Q: The target is the protein component of bacterial ribonuclease P: MLPRSHRLNKKQDIEKVFRFGRSVYVGNLGLRLAPNKLPVSRFTVVVSLKVSKKAVERNRLKRRLREILRQEIMPAVKNGIDGLILTQKPLLELSFDELKQQTITLFKKARLI

The starting antibody Fv, numbered sequentially along each chain, is: VH: QVQLVQSGAEVKKPGSSVKVSCKASGGTFSLLLISWVRQAPGQGLEWMGWIIVILGMTNYAQKFQGRVIITADESSNTAYMELNSLKSEDTAVYYCAKHLGFGPGDSPDNTTTGMDIWGQGTMVTVSS VL: DIVLTQTPLSLPVSLGDQASISCRSSQSLLKSDEYSFLHWYLQKPGQSPKLLIYKISNRLSGVPDRFSGSGSGTDFTLKISRVEAEDLGVYFCSQEVAGSPITFGAGTKLELK

Predicted complex (target, then binder):
């Protein structure tokens, strides 16, 4: 679970990232990002009903991605960025290690680590 | 290449409501930002509001606040605009339009600004 | 709301002429960090509007290079270097700024003399 200061959760902030940010993709994983004016970077993981109708499956994917963010991304990520982690259904079939590697590749492609 | 296909023309009485559909194909519906824009006969364009589909987040023009409801159904890839308490001044063509977007195979700009794909329009006539 | 004033409202031309259409905003569009969000659309008779230029000067893919957009602050211009028959119709400018509703100019009808 991400620390509170690193959670992107206000509707106004999420809307701004969605409207004015840029996107990077690796497979079925996406990152929409924009600068913020804070000393830290903040993220939210988005898993829609289109990914799974089962709340258990959606929540599992969210937990796995948040853990990967905490373990691998947050220690090295550039500060001052707000980001939306976008997901598609095929991610449900990945192992934790496969999801981790795609997440690391995504953040390197975005030039954030 | 996203396509937007709207429901057919409607004739309504004053005081009633209309719900126009906008079915998307050829892209990832959940990643769309969809606006509704209307055009009265012989007039210009008027923005009504939008929805960010994956978030279910809406924003409405002040003029329509309280009368318009914009929704999306991800299971059918369809956005809806409902306009309540219709008046003769609401006679117009109603368009849905997706904003220039992002996602696999979307715009190389990767920004959600400007409406690049429009539906064919739905004529709504309000008369006694 | 930000008001966009287009001039002229009607622009008679001959094929091959250069055309210039002005859009003036009631407020500066320099509120965002990097640039103004002003767009140009063409609507041909009986058709839906079509995006031509986004973010002041960027041509959408498939838009001929005879179209160019320019401007900053409150004053914006769409130019057509040599008008062709396919260019006839009504041109609208539009703005998009965070915290404000989207608005359109009243339109400029480009028509044959």
């Amino acid at each position: 679970m991400l620390p509170r200061s690193h959670r992107l959760n206000k509707k106004q902030d999420i809307e701004k990232v969605f409207r004015f940010g840029r996107s990077v993709y690796v497979g079925n994983l996406g990152l929409r990002l924009a600068p913020n004016k804070l000393p830290v970077s903040r993220f939210t993981v988005v898993v829609s009903l289109k990914v799974s109708k089962k709340a258990v499956e959606r929540n599992r994917l969210k937990r796995r991605l948040r853990e990967i963010l905490r373990q691998e991304i947050m220690p090295a990520v550039k500060n001052g960025i707000d980001g939306l982690i976008l997901t598609q259904k095929p991610l449900l079939e990945l192992s934790f290690d496969e999801l981790k590697q795609q997440t690391i590749t995504l953040f390197k492609k975005a030039r954030l680590i | 290449q996203v396509q937007l296909v709207q429901s057919g023309a409607e004739v309504k009485k004053p005081g009633s409501s209309v719900k126009v559909s906008c079915k998307a194909s050829g892209g990832t519906f959940s990643l769309l930002l969809i606006s509704w824009v209307r055009q009265a006969p012989g007039q210009g364009l008027e923005w009504m509001g939008w929805i960010i589909v994956i978030l279910g987040m809406t924003n409405y023009a002040q003029k329509f606040q309280g009368r318009v409801i914009i929704t999306a159904d991800e299971s059918s890839n369809t956005a809806y605009m409902e306009l309540n308490s219709l008046k003769s001044e609401d006679t117009a063509v109603y368009y849905c339009a997706k904003h220039l977007g992002f996602g696999p195979g979307d715009s190389p700009d990767n920004t959600t600004t400007g409406m690049d794909i429009w539906g064919q329009g739905t004529m709504v006539t309000v008369s006694s | 709301d930000i008001v966009l004033t287009q001039t002229p409202l009607s622009l008679p031309v001959s094929l091959g002429d250069q055309a210039s259409i002005s859009c003036r905003s009631s407020q500066s569009l320099l509120k965002s960090d990097e640039y103004s969000f002003l767009h140009w659309y063409l609507q041909k008779p009986g058709q839906s509007p079509k995006l031509l230029i986004y973010k002041i000067s960027n041509r959408l893919s498939g838009v001929p290079d005879r179209f160019s957009g320019s401007g900053s602050g409150t004053d914006f211009t769409l130019k057509i270097s040599r008008v062709e028959a396919e260019d006839l119709g009504v041109y609208f400018c539009s703005q998009e700024v965070a915290g404000s509703p989207i608005t359109f100019g009243a339109g400029t009808k480009l028509e044959l003399k």

A: All structures and binding effects here are computed by a model rather than measured.

Q: What happens with VH leucine 33 to lysine, VH isoleucine 52 to valine and VL glycine 99 to tyrosine?

A: The mutant comes out far behind the starting design, our reference, in the prediction. VH Ile52 originally rests against target Phe18, which VH Leu33 grazes, while VL Gly99 has no steady contact. The mutant cannot be placed reliably on the target, so contacts cannot identify the cause.

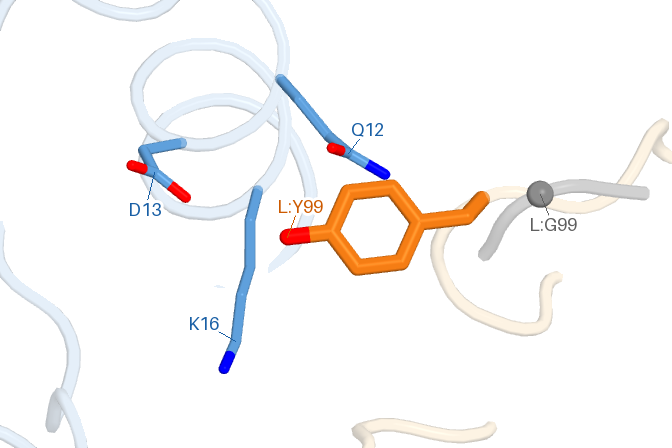
VL glycine 99 to tyrosine near target Gln12, Asp13 and Lys16, with the old side chain gray, the new one orange and target residues blue. Only one of the repeated predictions is pictured each time, with dashes for its possible hydrogen bonds; the text follows the consensus of the predictions, so the two can differ.

Q: What about VH serine 107 to glycine with VH asparagine 110 to tyrosine?

A: The modelled interaction is about the same, and the reference stays. VH 107 makes no steady contact either way. VH Asn110 hydrogen-bonds to the backbone of target Ser23, whereas tyrosine only skims target Phe20, Gly21, Arg22 and Arg32. That bond seems dispensable.

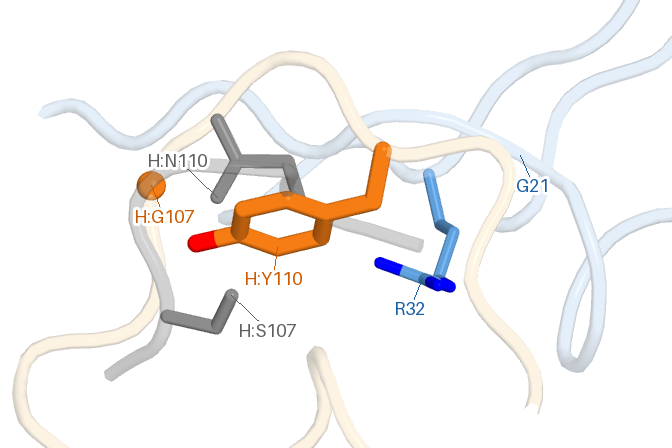
VH serine 107 to glycine and asparagine 110 to tyrosine near target Gly21 and Arg32, with the old binder laid onto the new pose.

Q: And VH serine 30 to alanine, isoleucine 52 to leucine and proline 104 to leucine?

A: This is a predicted loss. VH 30 stays off the target, VH Leu52 keeps the contact with target Phe18, and VH Leu104 newly reaches target Tyr25. The contacts alone do not explain the decline.

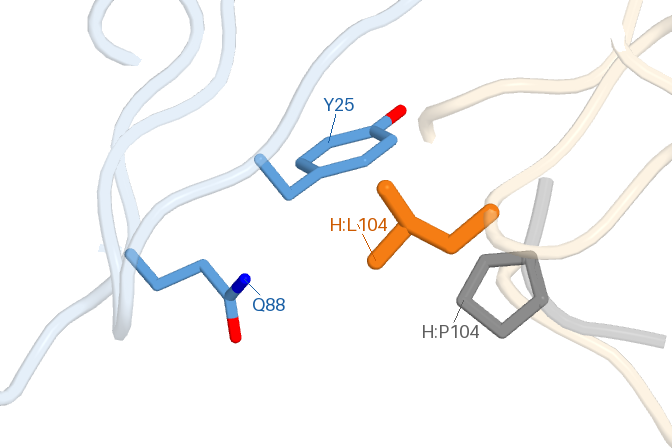
VH proline 104 to leucine near target Tyr25 and Gln88, with the old binder laid onto the new pose.

Q: How do VH isoleucine 52 to tryptophan, phenylalanine 102 to tryptophan and glycine 103 to lysine fare?

A: The modelled interaction gets much weaker, with no trustworthy pose. In the reference, VH Ile52 meets target Phe18, VH Phe102 in CDR-H3 lies against target Phe18, Ser23, Tyr25, Arg32 and Leu86, and VH Gly103 brushes target Tyr25. Bulkier side chains may crowd this shared patch.

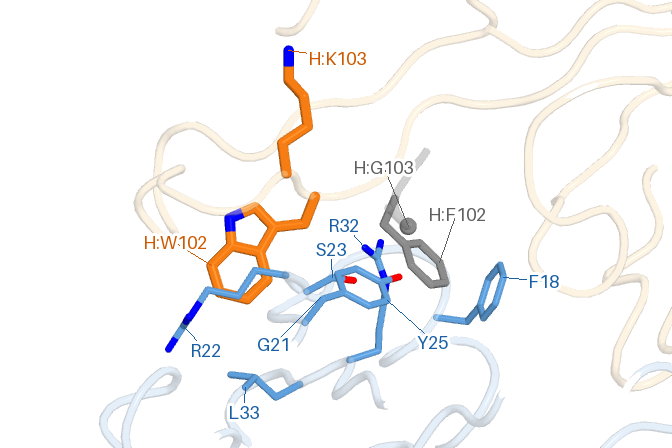
VH phenylalanine 102 to tryptophan and glycine 103 to lysine near target Phe18, Tyr25 and Arg32, with the mutant laid onto the earlier pose.

Q: What of VH isoleucine 52 to leucine, phenylalanine 102 to isoleucine and asparagine 110 to isoleucine?

A: The mutant falls behind in the prediction. VH Leu52 still meets target Phe18, and VH Ile102 retains only that partner. VH Ile110 loses the bond to target Ser23, while VH Thr111 gains contact with target Phe20. Leucine at VH 52 recurs in a loss, making it a suspect, though an unproven one.

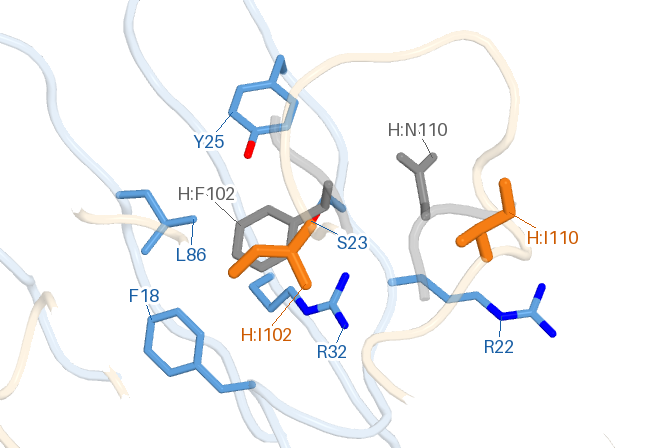
VH phenylalanine 102 to isoleucine and asparagine 110 to isoleucine near target Phe18, Ser23 and Arg32.

Q: What does VH threonine 113 to leucine do?

A: It brings a predicted gain and becomes the reference. The CDR-H3 threonine has no steady partner, but leucine settles against target Phe20, plausibly shielding that aromatic ring from water. VH Asn59 also gains a hydrogen bond to target Glu15.

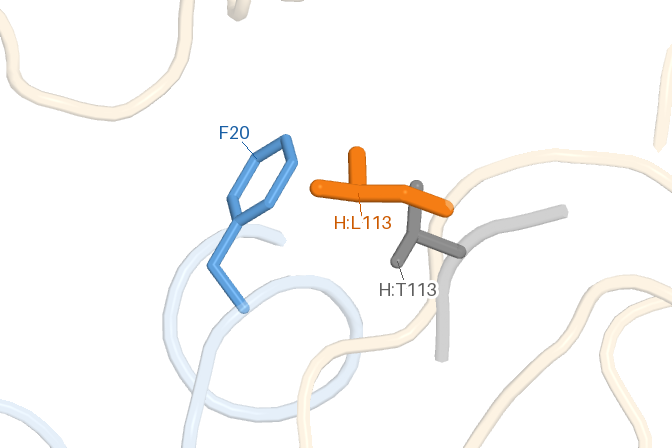
VH threonine 113 to leucine beside target Phe20.

Q: What follows from VH leucine 55 to tyrosine, VH threonine 112 to tryptophan and VL aspartate 33 to glutamate?

A: A large predicted loss. VH 55 keeps target Val46 but trades Ile14 for Phe18. VH Thr112 nestles against target Arg19 and hydrogen-bonds to its backbone; tryptophan abandons this for target Arg32, to which VH Asn110 loses a backbone bond. VL Glu33 merely grazes target Lys37. Losing the Arg19 anchor is a plausible cause.

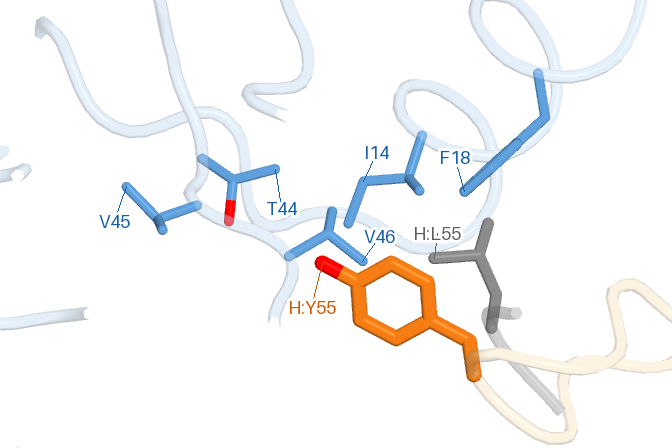
VH leucine 55 to tyrosine near target Ile14, Phe18 and Val46.

Q: And VH leucine 55 to tyrosine, methionine 57 to tyrosine and threonine 112 to lysine?

A: The modelled interaction gets weaker. In CDR-H2, VH Tyr55 exchanges target Val46 for Phe18, and VH Tyr57 keeps target Lys11 and Ile14 but loses Glu15. VH Lys112 leaves target Arg19, perhaps repelled by its charge. A new backbone bond from VH Gly103 to target Tyr25 apparently does not compensate.

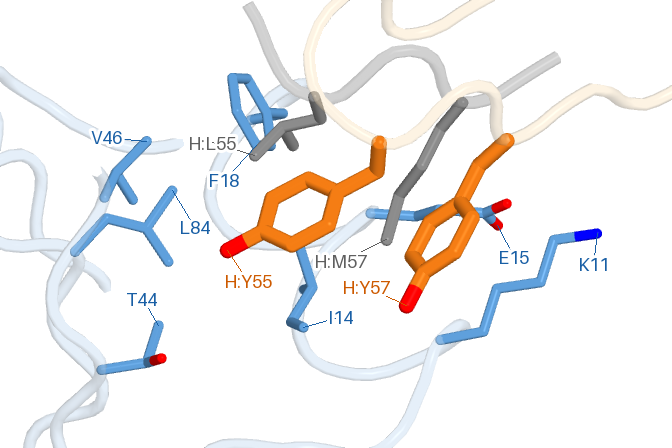
VH leucine 55 and methionine 57, each to tyrosine, near target Lys11, Ile14, Glu15 and Phe18.

Q: What about VH leucine 32 to arginine with phenylalanine 102 to lysine?

A: The prediction is essentially level, so neither is kept. VH Arg32 just reaches target Phe18. VH Lys102 gives up the ring's packing against target Phe18 and Arg32, only brushing Tyr25 and Arg32. That ring may matter less than its contacts suggest.

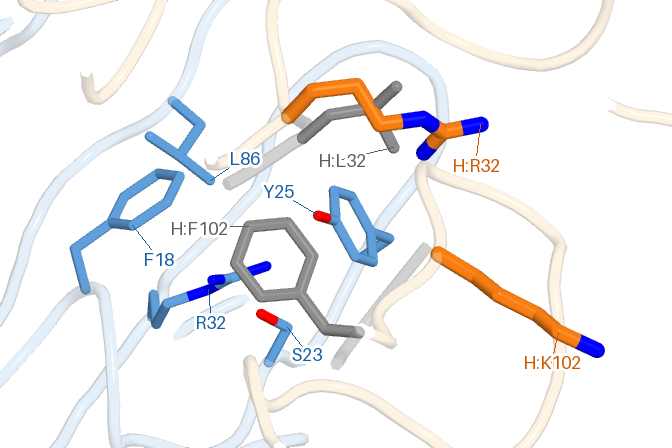
VH leucine 32 to arginine and phenylalanine 102 to lysine near target Phe18, Tyr25 and Arg32.

Q: How does VH isoleucine 54 to histidine fare?

A: It comes out far behind in the prediction. The CDR-H2 isoleucine sits against Val46 on a target strand. Histidine keeps that contact and adds target Ser48, while VH framework residue Glu74 loses target Lys50. A flat, polar ring probably suits this hydrophobic spot less than a branched aliphatic chain.

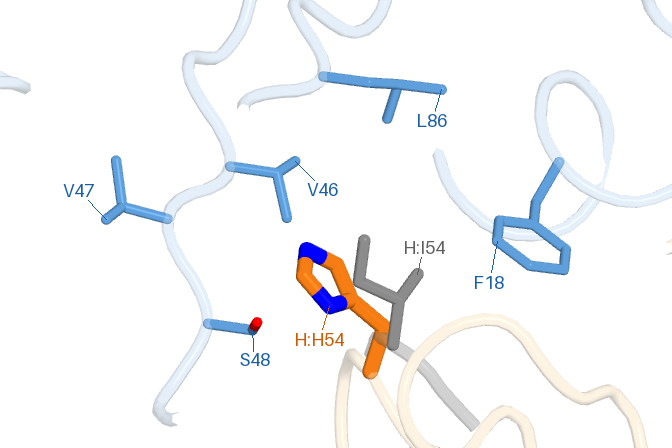
VH isoleucine 54 to histidine near target Val46, Ser48 and Leu86.

Q: And VH isoleucine 54 to lysine with phenylalanine 102 to asparagine?

A: The predicted loss is large. VH Lys54 touches target Val46 and hydrogen-bonds to the backbone of target Thr87, while VH Asn102 barely reaches target Arg32. VH Trp50 and Asn59 both lose target Glu15. This fits a dislike of polar residues at VH 54, although the asparagine may contribute.

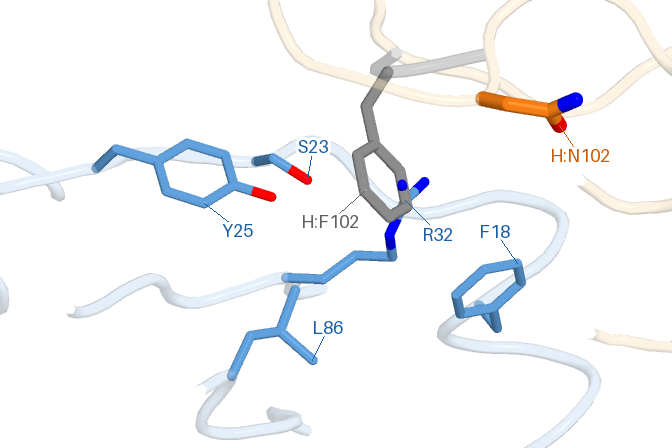
VH phenylalanine 102 to asparagine near target Phe18, Tyr25 and Arg32.

Q: What happens with VH leucine 32 to proline, tryptophan 50 to arginine and methionine 57 to aspartate?

A: The modelled interaction weakens sharply. VH Trp50 lies against target Glu15 and Arg19; arginine forms a salt bridge with the former but sits near the like-charged latter. VH Asp57 similarly pairs with target Lys11 but approaches Glu15, and loses Ile14. This helix alternates charges, so repulsion may offset each attraction. VH Pro32 makes no steady contact but could distort CDR-H1.

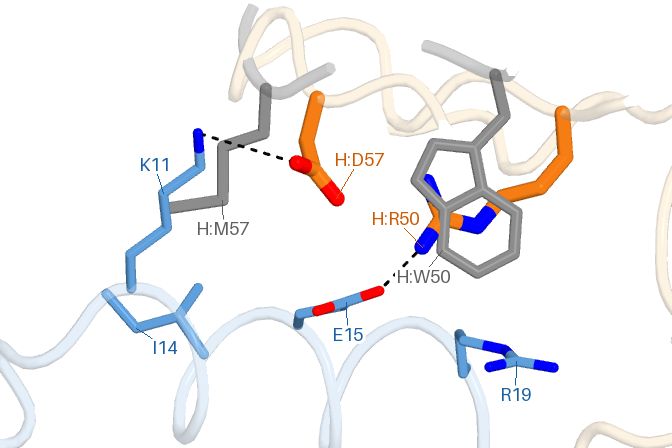
VH tryptophan 50 to arginine and methionine 57 to aspartate near target Lys11, Ile14, Glu15 and Arg19.

Q: What of VH leucine 32 to phenylalanine with asparagine 59 to threonine?

A: The mutant comes out ahead in the prediction, and both replacements enter the reference. VH 32 remains without a steady contact, and VH Thr59 hydrogen-bonds to target Glu15 as asparagine does. The contacts do not account for the gain, and neither replacement can take sole credit.

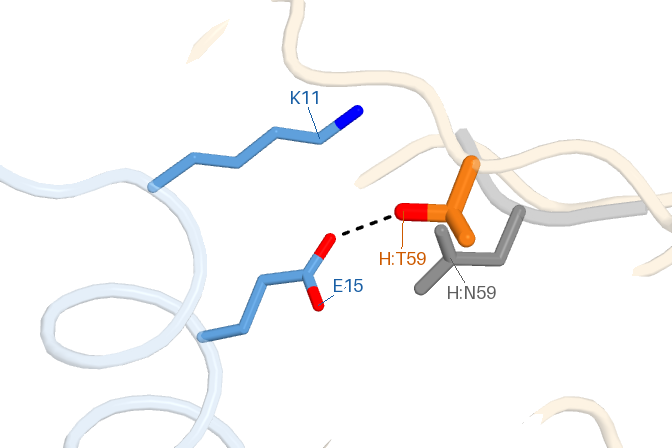
VH asparagine 59 to threonine near target Lys11 and Glu15.

Q: What does VH leucine 33 to glutamine do?

A: The modelled interaction hardly changes, and the reference stands. Leucine grazes target Phe18 and Arg19, while glutamine rests more fully on Arg19. Elsewhere, VH Leu55 gains target Phe18 and VH Phe102 gains target Ser23, but VH Ile52 loses target Glu15 and VH Glu74 its bond to target Ser48. These shifts may cancel.

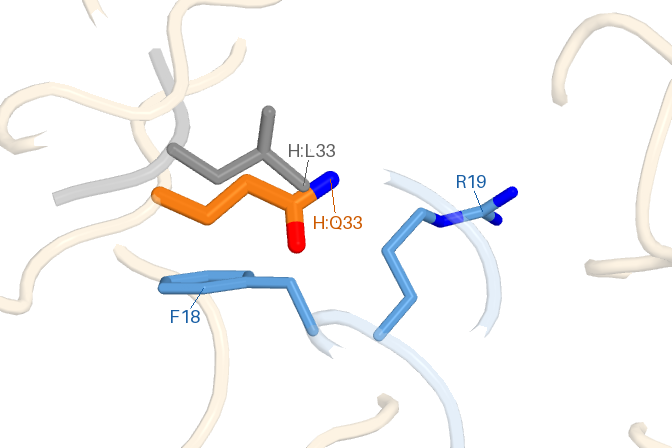
VH leucine 33 to glutamine near target Phe18 and Arg19.

Q: And VH isoleucine 52 to valine, VH threonine 111 to isoleucine and VL aspartate 33 to glutamate?

A: The result is a predicted loss. VH Ile111 closes onto target Phe20, VL Glu33 forms a salt bridge with target Lys37, and VH Asn77 gains a hydrogen bond to target Lys50. However, the shorter VH Val52 keeps target Phe18 while losing Glu15, and that poorer fit may outweigh the additions.

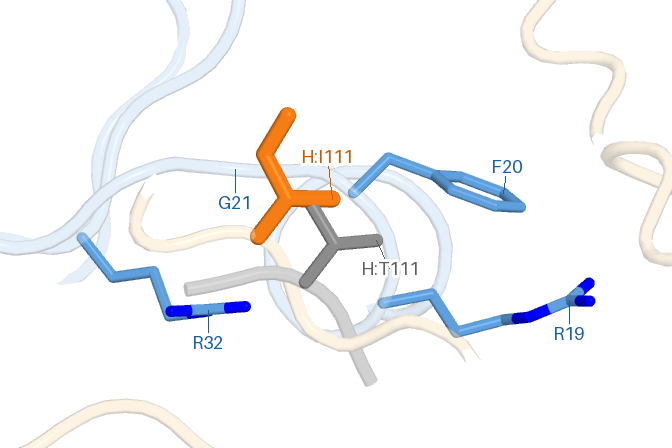
VH threonine 111 to isoleucine near target Arg19, Phe20, Gly21 and Arg32.

Q: What about VH leucine 55 to methionine, threonine 59 to alanine and phenylalanine 102 to glycine?

A: The mutant ties with the reference in the prediction and is not kept. VH Met55 preserves contact with target Ile14 and Val46. VH Ala59 drops the bond to target Glu15, and VH Thr112 loses its backbone-to-backbone bond with target Arg19. VH Gly102 gives up target Phe18 and Leu86, but VH Leu31 now meets target Tyr25 and Leu86, perhaps compensating.

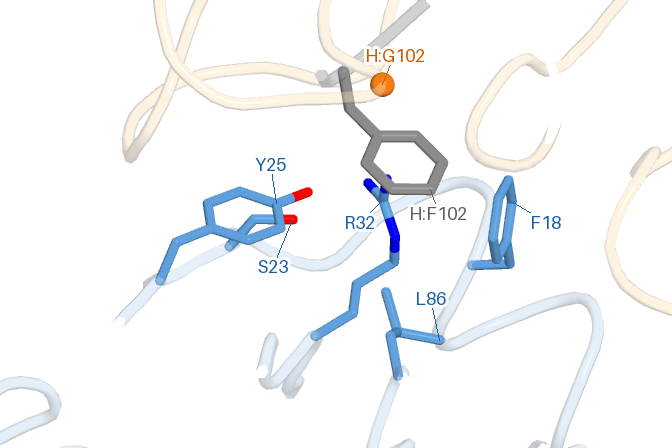
VH phenylalanine 102 to glycine near target Phe18, Tyr25, Arg32 and Leu86.

Q: How do VH phenylalanine 102 to proline, proline 104 to glutamine and aspartate 109 to histidine fare?

A: The modelled interaction gets stronger, making this the reference. VH Pro102 keeps target Phe18 and Arg32 but not Leu86. VH Gln104 releases target Tyr25, and VH His109 no longer grazes target Gly21. VH Thr112 gains a further hydrogen bond to target Arg19. Moving the proline may shape CDR-H3 more favorably, though no replacement is isolated.

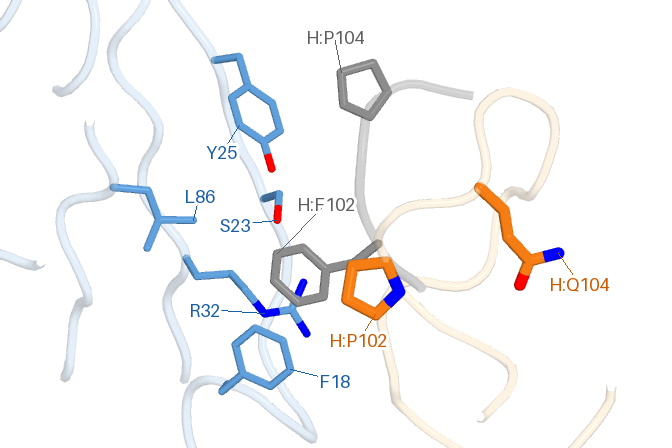
VH phenylalanine 102 to proline and proline 104 to glutamine near target Phe18, Tyr25 and Arg32.

Q: Which design is best overall?

A: This last reference, which is far ahead of the start in the prediction and has a confidently modelled interface. It carries VH Phe32, Thr59, Pro102, Gln104, His109 and Leu113: VH: QVQLVQSGAEVKKPGSSVKVSCKASGGTFSLFLISWVRQAPGQGLEWMGWIIVILGMTTYAQKFQGRVIITADESSNTAYMELNSLKSEDTAVYYCAKHLGPGQGDSPHNTTLGMDIWGQGTMVTVSS VL: DIVLTQTPLSLPVSLGDQASISCRSSQSLLKSDEYSFLHWYLQKPGQSPKLLIYKISNRLSGVPDRFSGSGSGTDFTLKISRVEAEDLGVYFCSQEVAGSPITFGAGTKLELK

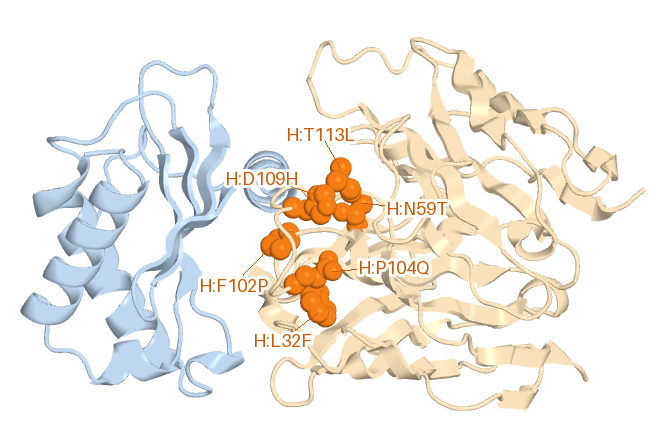
The whole final complex, with the target pale blue, the binder pale orange and side chains that differ from the start as orange spheres.

Q: What does this target want from a binder?

A: The predictions favor covering the target's helical face from Lys11 to Phe20, along with Arg32 and Val46 on its strands. In CDR-H2, they favor uncharged, largely hydrophobic side chains: VH Trp50 at target Glu15 and Arg19, VH Ile52 at target Phe18, VH Met57 along target Lys11, Ile14 and Glu15, and leucine or methionine at VH 55 against target Ile14 and Val46.

Target Arg19 is best served by the small, hydrogen-bonding VH Thr112 and a salt bridge from VL Glu96. Target Phe20 is covered by VH Thr111, VL Tyr35 and VL Phe37. Leucine at VH 113 and isoleucine at VH 54 are favored by single replacements, although neither is among the final model's main contacts. VH 102 needs no aromatic ring, and proline serves there.

The predictions argue against polar residues at VH 54. More tentatively, since these changes come only in combinations, they disfavor replacing VH Ile52 or Thr112, tyrosine at VH 55, and charges at VH 50 and 57, where the target's helix presents both signs side by side.